Let's begin with a cysteine. It sits on a loop of our target, a SUF system NifU family Fe-S cluster assembly protein from Gemmatimonadota, at a site formed mostly by helices and loops. Our binder is a minibinder of 68 residues, and each variant is made from the best design so far, which we'll call the parent. All the structures and binding effects here are model predictions, so please don't take them as experimental findings.

Here is the target, possibly one domain of the full protein: MAGMDEMYQTLIIEHDRSPRNFKRLDAPTHHAEGRNPLCGDEVSLDLVVDAEGRITDVGFQGQGCAVSRASSSMMTTAIKGKTIPEAMALFDGFHAMLTGQPGDLDGLGKLVAFKGLSVYPMRVKCATMVWHVLKEALNPGT

And here is the starting binder: SRERRRRIFSELLPAYLASPPAQGMSKDAMRAAVARLAADDPAFRAKVERVLARHPRPDLSFFYDLRQ

Computed backbone of the complex, before any changes:
Amino acid sequence: MAGMDEMYQTLIIEHDRSPRNFKRLDAPTHHAEGRNPLCGDEVSLDLVVDAEGRITDVGFQGQGCAVSRASSSMMTTAIKGKTIPEAMALFDGFHAMLTGQPGDLDGLGKLVAFKGLSVYPMRVKCATMVWHVLKEALNPGT
Amino acid sequence: SRERRRRIFSELLPAYLASPPAQGMSKDAMRAAVARLAADDPAFRAKVERVLARHPRPDLSFFYDLRQ
């Protein structure tokens, strides 16, 4: 196997070229920033979480490699409308997939497009950075 | 041909993913790969040079431009 099938390569390229939710929010309830010190990728994340704990709006900004941008676009799409526990479960599954841990891929949906990156350690770091920023935004100071 | 372009993507994309993210893939490495894979296709080689001129450090958008 070449590490990624053609359909998943296309999905990642599309999200890199036309990133979803690439914006700042006017009145976010949660915010965090992160930087990959090995390559200098940067991302900021804005969230609106309602009183019931549901993520109702999301935006990201930043600069970085194409994998980082595609992951940010796909993450922000996947978590919109989710509760905080549901978003964290997505992160746990995504992280397990990329680190080669056993897990159920069914809940990841289109995020399985990143599975082939597990053999590229520097790209795994690119793909996971925005998810660590999400965790920080939702649980600051921990 | 379509098969030649598919072979070029199948060899160039893994090389890009293996490259350091901050540096990207070098233009010289991409030229060498294309020269090997498309030696008898001067129109495609000229297209690669035009796309490389637009990309100081080639990334995934380079592969999208090659499809066009």

## Position 21

Were the binder to take on proline 21 to alanine, the predicted result would be a loss of binding. Neither the starting design nor this variant can be placed reliably on the target, so we have no contacts to compare. Proline restricts the backbone, and alanine may leave this binder loop floppier. We keep the starting design.

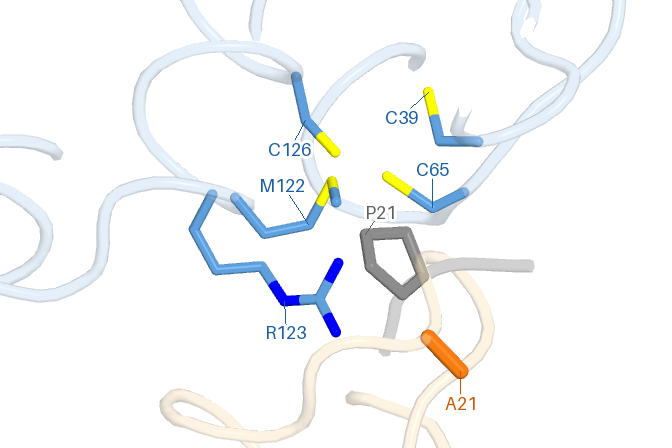
Binder proline 21 to alanine, with the old side chain gray, the new one orange, and target Cys39, Cys65, Met122, Arg123 and Cys126 blue. Each close-up shows one of several predicted models, with close polar atoms joined by dashes; the text counts only contacts that most of the models share.

## Position 22

A note on alanine 22 to arginine: predicted binding stays about where it was. A methyl group in the same loop becomes a long, positively charged side chain, but the binder's placement remains uncertain and we cannot say what it touches. The parent stays.

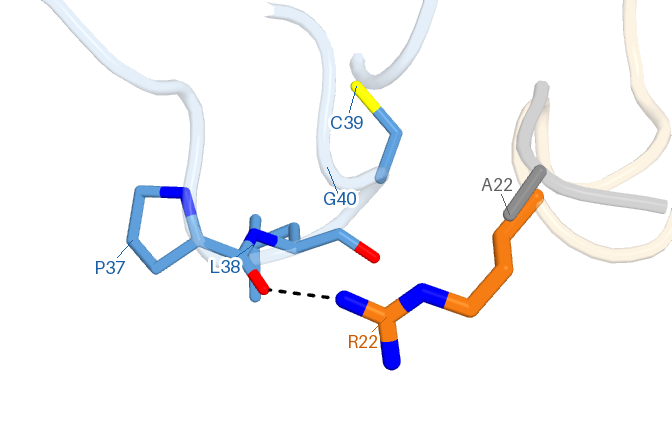
Binder alanine 22 to arginine, with target Pro37, Leu38, Cys39 and Gly40.

## Position 13

Following leucine 13 to tryptophan, the target is expected to be bound better than by the parent. We now get a credible arrangement of the two proteins, in which Trp13, on the binder's first helix, lies against target Gln9, Ile12 and Ile13. The broad indole ring plausibly covers this largely nonpolar stretch of helix better than leucine can. This variant becomes the parent.

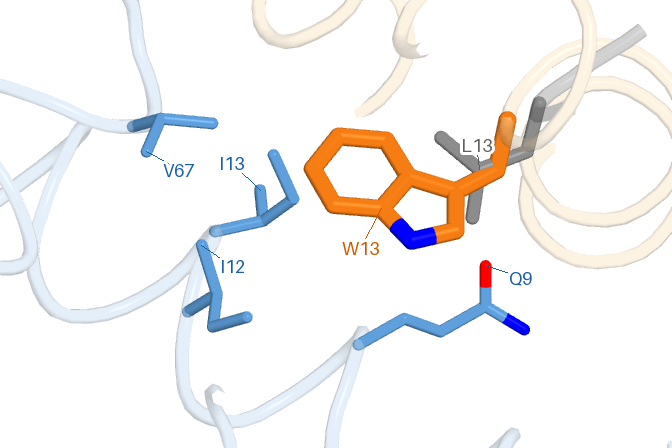
Binder leucine 13 to tryptophan, with target Gln9, Ile12, Ile13 and Val67.

## Positions 21 and 64

Against the parent, proline 21 to methionine with tyrosine 64 to glutamine is predicted to lose heavily on binding. In the parent, Pro21 nestles among target Cys39, Met122, Arg123 and Cys126, while Tyr64, on the binder's fourth helix, rests on target Ile13 and Arg17. With both rings exchanged for flexible chains, the binder has no dependable placement. We cannot divide the blame, and we keep neither substitution.

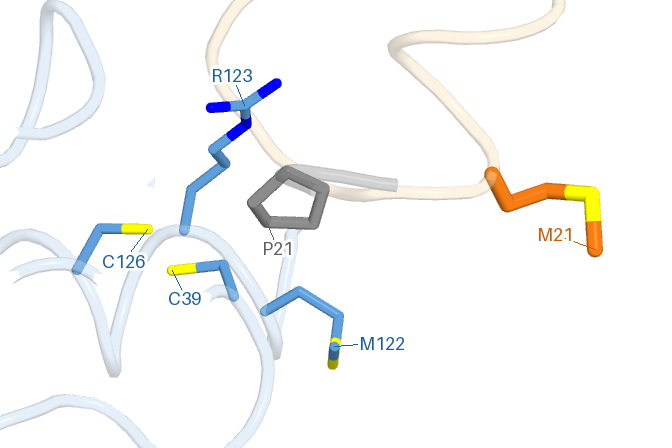
Binder proline 21 to methionine, laid onto the parent's pose, with target Cys39, Met122, Arg123 and Cys126.

## Positions 21 and 64 again

Were we to combine proline 21 to glutamine with tyrosine 64 to tryptophan, the computed result would be weaker binding. The same parent contacts are at stake, and the placement again becomes uncertain, even though position 64 stays aromatic. Every replacement of binder Pro21 has accompanied a loss, which suggests that its compact, rigid ring matters, although only alanine is tested alone.

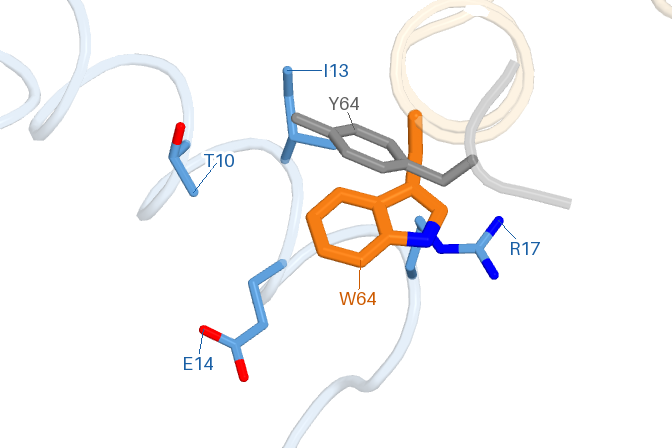
Binder tyrosine 64 to tryptophan, with target Thr10, Ile13, Glu14 and Arg17.

## Back to position 22

Consider alanine 22 to valine: modelled binding goes down. The parent's Ala22 only grazes target Leu38 and Cys39, and with valine we lose any trustworthy view of the complex. Valine branches close to the backbone, which may be awkward in this loop, but the contacts don't establish that. Alanine stays.

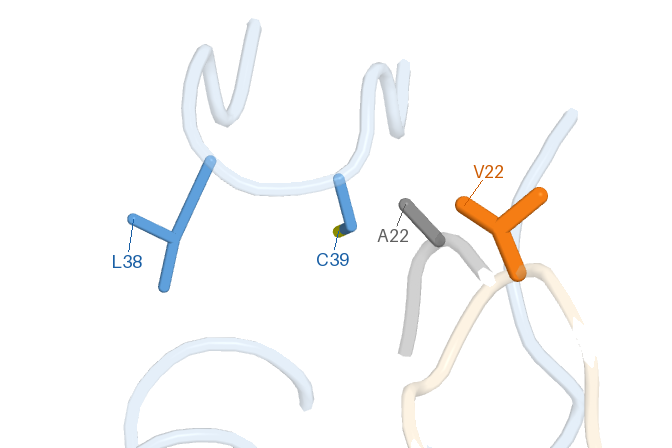
Binder alanine 22 to valine, with target Leu38 and Cys39.

## Position 14

Following proline 14 to asparagine, the target is predicted to be bound far better than by the parent. The local contacts don't explain it, since both residues merely brush target Tyr120. Elsewhere, though, binder Leu60 now meets target Ile12, and binder Arg67 settles against target Glu6.

Position 14 is in the binder's first helix, and proline lacks the amide hydrogen used in helical hydrogen bonds. Replacing it may let the whole binder seat differently. We carry Asn14 forward alongside Trp13.

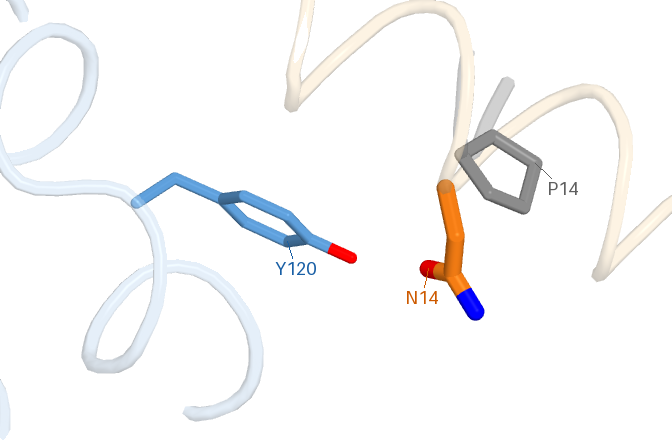
Binder proline 14 to asparagine, with target Tyr120.

## Position 17

Against this parent, leucine 17 to glutamate is expected to lose on binding by a wide margin. Leu17, on the binder's first helix, tucks against target Leu117, Tyr120 and Arg123, and its backbone hydrogen-bonds to that arginine. The glutamate variant cannot be positioned with any certainty. A likely reason is the cost of pulling a charged group out of water into a mostly greasy patch.

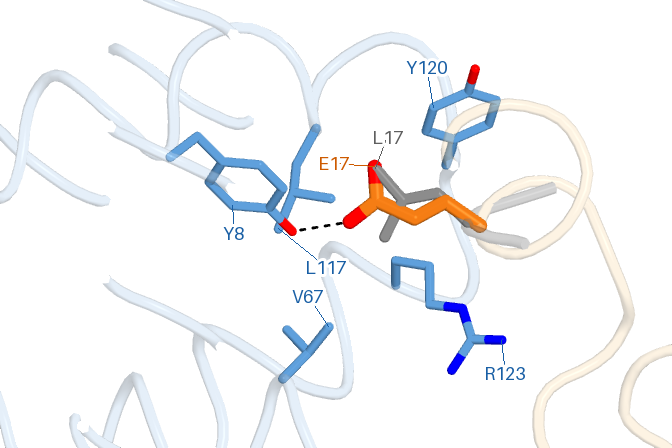
Binder leucine 17 to glutamate, with target Tyr8, Val67, Leu117, Tyr120 and Arg123.

## Position 16

Were the first helix to take on tyrosine 16 to glutamate, we would expect a loss of binding. The tyrosine leans on target Arg123 and hydrogen-bonds to it through the backbone. Glutamate keeps that bond and trades the packing for a salt bridge.

Meanwhile, binder Ser19 loses a hydrogen bond to the same arginine, and binder Ala22 and Leu60 lose their packing against target Cys39 and Ile12, respectively. Pairing the charges apparently doesn't repay those losses, so tyrosine stays.

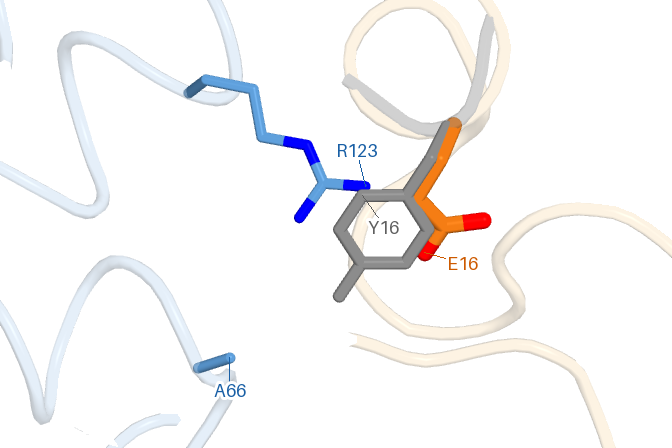
Binder tyrosine 16 to glutamate, with target Ala66 and Arg123.

## Positions 17 and 67

A note on leucine 17 to phenylalanine with arginine 67 to lysine: computed binding drops. Phenylalanine keeps leucine's contacts and also reaches target Val67. On the binder's fourth helix, Arg67 lies against target Glu6 and hydrogen-bonds to target Thr10, whereas lysine only skims that area. Target Arg123 also loses packing from binder Tyr16 and a hydrogen bond from binder Ser19. Either substitution could be responsible, and both are dropped.

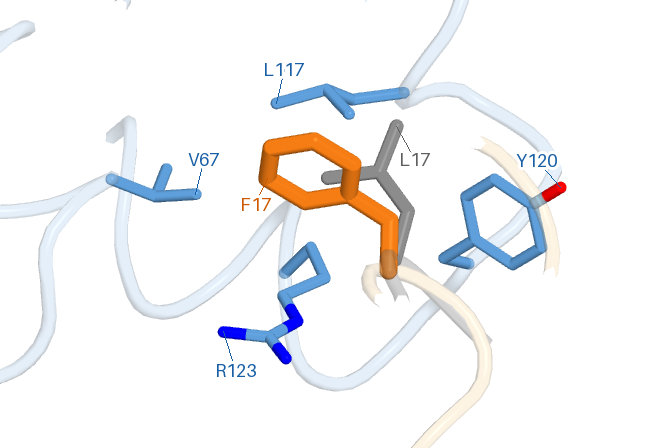
Binder leucine 17 to phenylalanine, with target Val67, Leu117, Tyr120 and Arg123.

## Positions 13 and 60

Following tryptophan 13 to phenylalanine and leucine 60 to phenylalanine, the target is predicted to be held far more weakly. The smaller ring at 13 still touches target Gln9 and Ile13 but gives up Ile12. At 60, on the binder's fourth helix, phenylalanine keeps leucine's partners, target Ile12, Asp16 and Ala66. Binder Phe9, Tyr16 and Arg67 lose packing too. Shrinking the tryptophan is a plausible cause, though this variant doesn't isolate it.

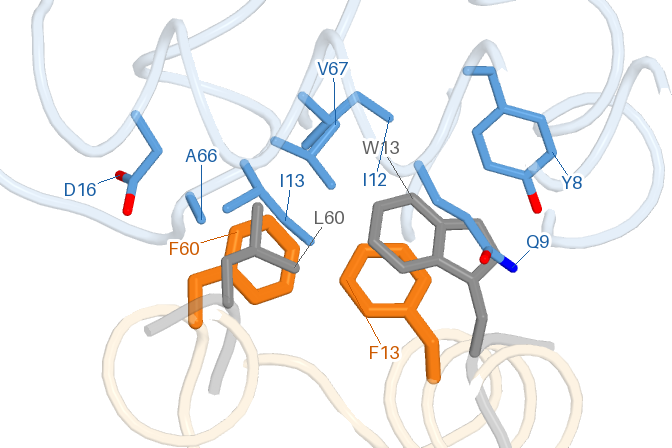
Binder tryptophan 13 and leucine 60, each to phenylalanine, with target residues including Gln9, Ile12, Ile13, Asp16 and Ala66.

## Positions 22 and 63

Against the parent, alanine 22 to glycine with phenylalanine 63 to tyrosine falls far behind on modelled binding. In this parent, Ala22 sits against target Cys39, and glycine makes no lasting contact. Either ring at 63, on the fourth helix, scarcely reaches target Ile13. Binder Leu60 also slips off target Ile12. Glycine may loosen the loop, but we can't rule out a cost from the new hydroxyl.

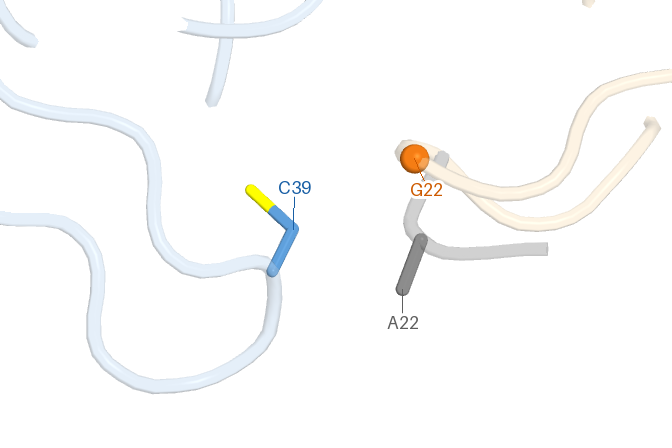
Binder alanine 22 to glycine, with target Cys39.

## Back to position 17

Were the binder to take on leucine 17 to isoleucine, predicted binding would weaken. Isoleucine touches the same target residues, Leu117, Tyr120 and Arg123, and keeps the backbone hydrogen bond. What disappears is the packing of neighbouring binder Tyr16 on target Arg123. Moving the branch nearer the backbone may nudge the helix, so shape seems to matter here as well as greasiness. Leucine stays.

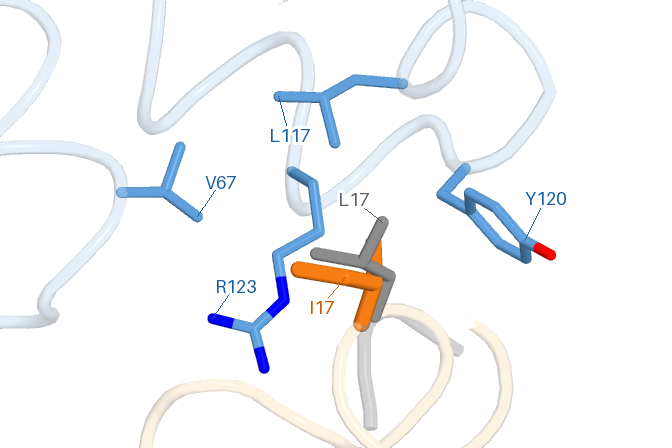
Binder leucine 17 to isoleucine, with target Val67, Leu117, Tyr120 and Arg123.

## Positions 9 and 19

Now take phenylalanine 9 to histidine with serine 19 to aspartate: predicted binding goes down sharply. Phe9, on the binder's first helix, rests on target Gln9, while histidine finds no stable partner. In the loop, aspartate keeps serine's backbone hydrogen bond to target Arg123 but loses the side-chain one, despite its complementary charge.

Binder Pro21 also comes off that arginine, and binder Ser10 and Arg67 lose hydrogen bonds to target Gln9 and Thr10, respectively. We can't separate the two effects, and the parent stands.

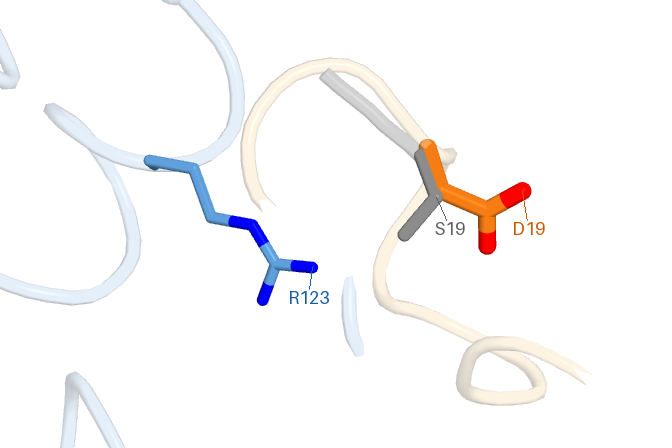
Binder serine 19 to aspartate, with target Arg123.

## Positions 22 and 33

Following alanine 22 to arginine and alanine 33 to leucine, the target is expected to be bound better than by the parent. Where alanine rested on target Cys39, arginine hydrogen-bonds to that residue's backbone. Position 33, on the binder's second helix, has no persistent target contact before or after.

It's tempting to credit the arginine, but it made little difference alone in the starting design, and leucine could be helping the binder's own fold. Both go into the new parent.

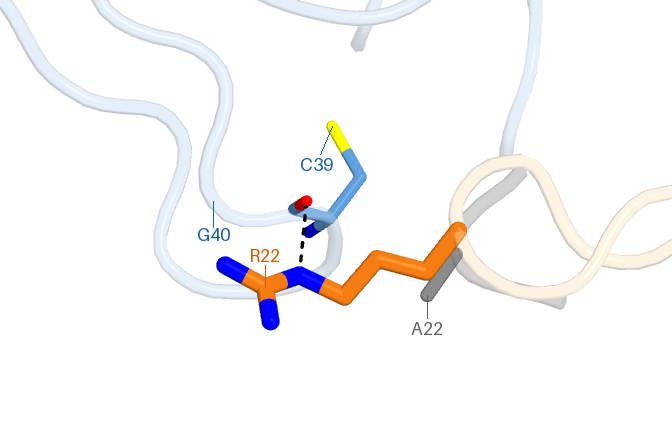
Binder alanine 22 to arginine, with target Cys39 and Gly40.

## Position 67

Against the new parent, arginine 67 to glycine is computed to lose badly on binding. Here the arginine lies along target Glu6, forms a salt bridge with it, and hydrogen-bonds to its backbone and to target Gln9 and Thr10. Glycine sustains none of this. Binder Asn14 gains a backbone hydrogen bond to target Tyr120, apparently too little to compensate.

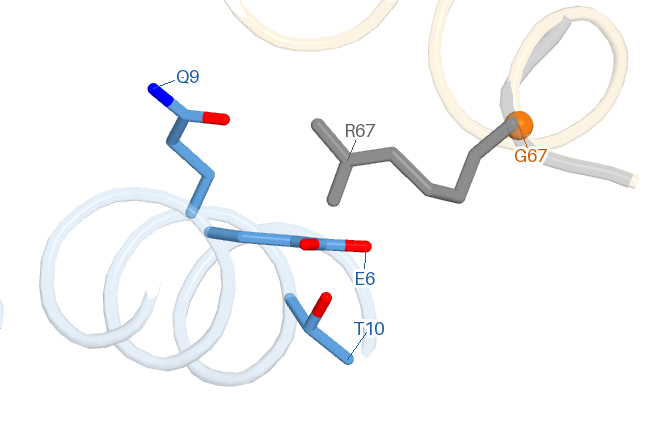
Binder arginine 67 to glycine, with target Glu6, Gln9 and Thr10.

## Position 60

Were the binder to take on leucine 60 to glutamate, the predicted loss of binding would be large. Leucine fits against target Ile12, Asp16 and Ala66. Glutamate keeps the latter two but leaves the isoleucine, and brings its negative charge close to the aspartate's. Repulsion and lost nonpolar contact probably outweigh the new packing of binder Phe9 on target Ile13.

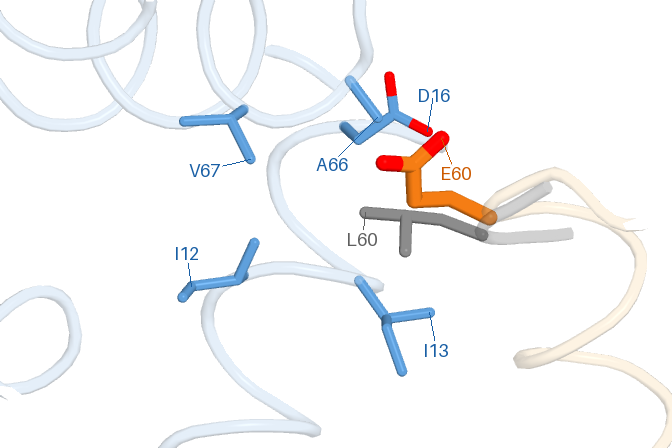
Binder leucine 60 to glutamate, with target Ile12, Ile13, Asp16, Ala66 and Val67.

## Back to position 67

A note on arginine 67 to glutamine: modelled binding goes down. Glutamine keeps the hydrogen bond to target Thr10 but loses the contacts with target Glu6 and Gln9. The loss is milder than with glycine, suggesting that a neutral polar chain does part of the job, while the rest needs arginine's reach and charged tip.

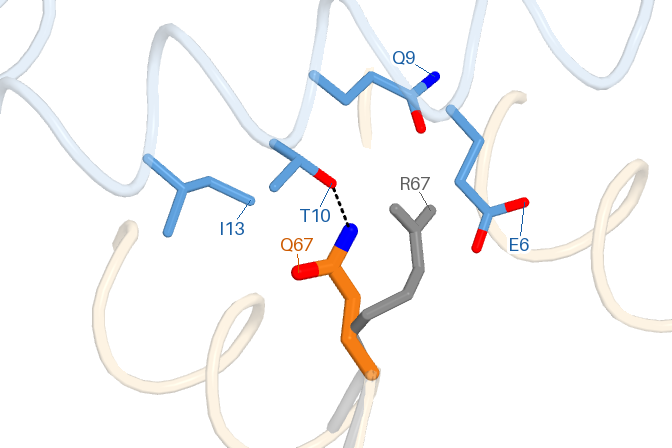
Binder arginine 67 to glutamine, with target Glu6, Gln9, Thr10 and Ile13.

## What the target asks for

Our best design carries leucine 13 to tryptophan, proline 14 to asparagine, alanine 22 to arginine and alanine 33 to leucine, and is predicted to bind far better than the start, with a confidently modelled interface.

Here is its sequence: SRERRRRIFSELWNAYLASPPRQGMSKDAMRALVARLAADDPAFRAKVERVLARHPRPDLSFFYDLRQ

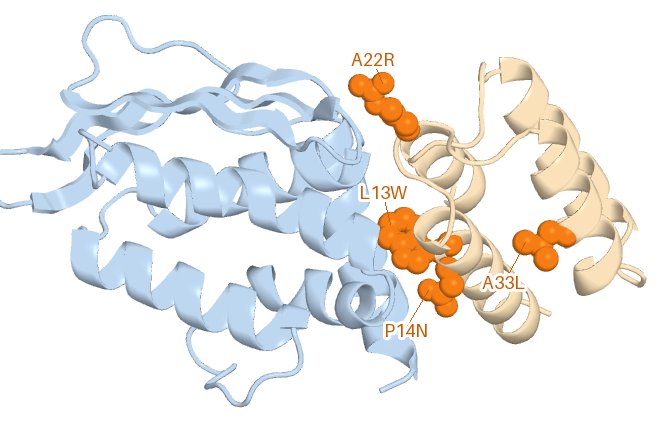
The whole final complex, with the target pale blue, the binder pale orange, and side chains that differ from the start as orange spheres.

Along the target helix running from Glu6 to Arg17, the predictions favor nonpolar cover with polar partners beside it. On the binder, that means tryptophan at 13 and leucine at 60, supported by Phe9 and Tyr64, which were only changed in pairs. It also means arginine at 67, to engage target Glu6, Gln9 and Thr10. Binder Arg6 adds a salt bridge to target Glu6, and binder Ser10 a hydrogen bond to target Gln9, though neither was varied.

Around target Arg123 and the cysteines, the predictions favor close fit and hydrogen bonds. Binder Tyr16, Leu17 and Ser19 all offer their backbones to that arginine, with Leu17 also covering target Leu117 and Tyr120, and binder Pro21 sitting among the cysteines. Asparagine is favored over proline at 14, and arginine at 22 is favored together with leucine at 33.

Finally, the predictions argue against acidic side chains at binder positions 16, 17 and 60, against replacing its Pro21, and against shortening its Arg67. Even beside a target arginine, they favor keeping a well-fitted ring over adding an opposite charge.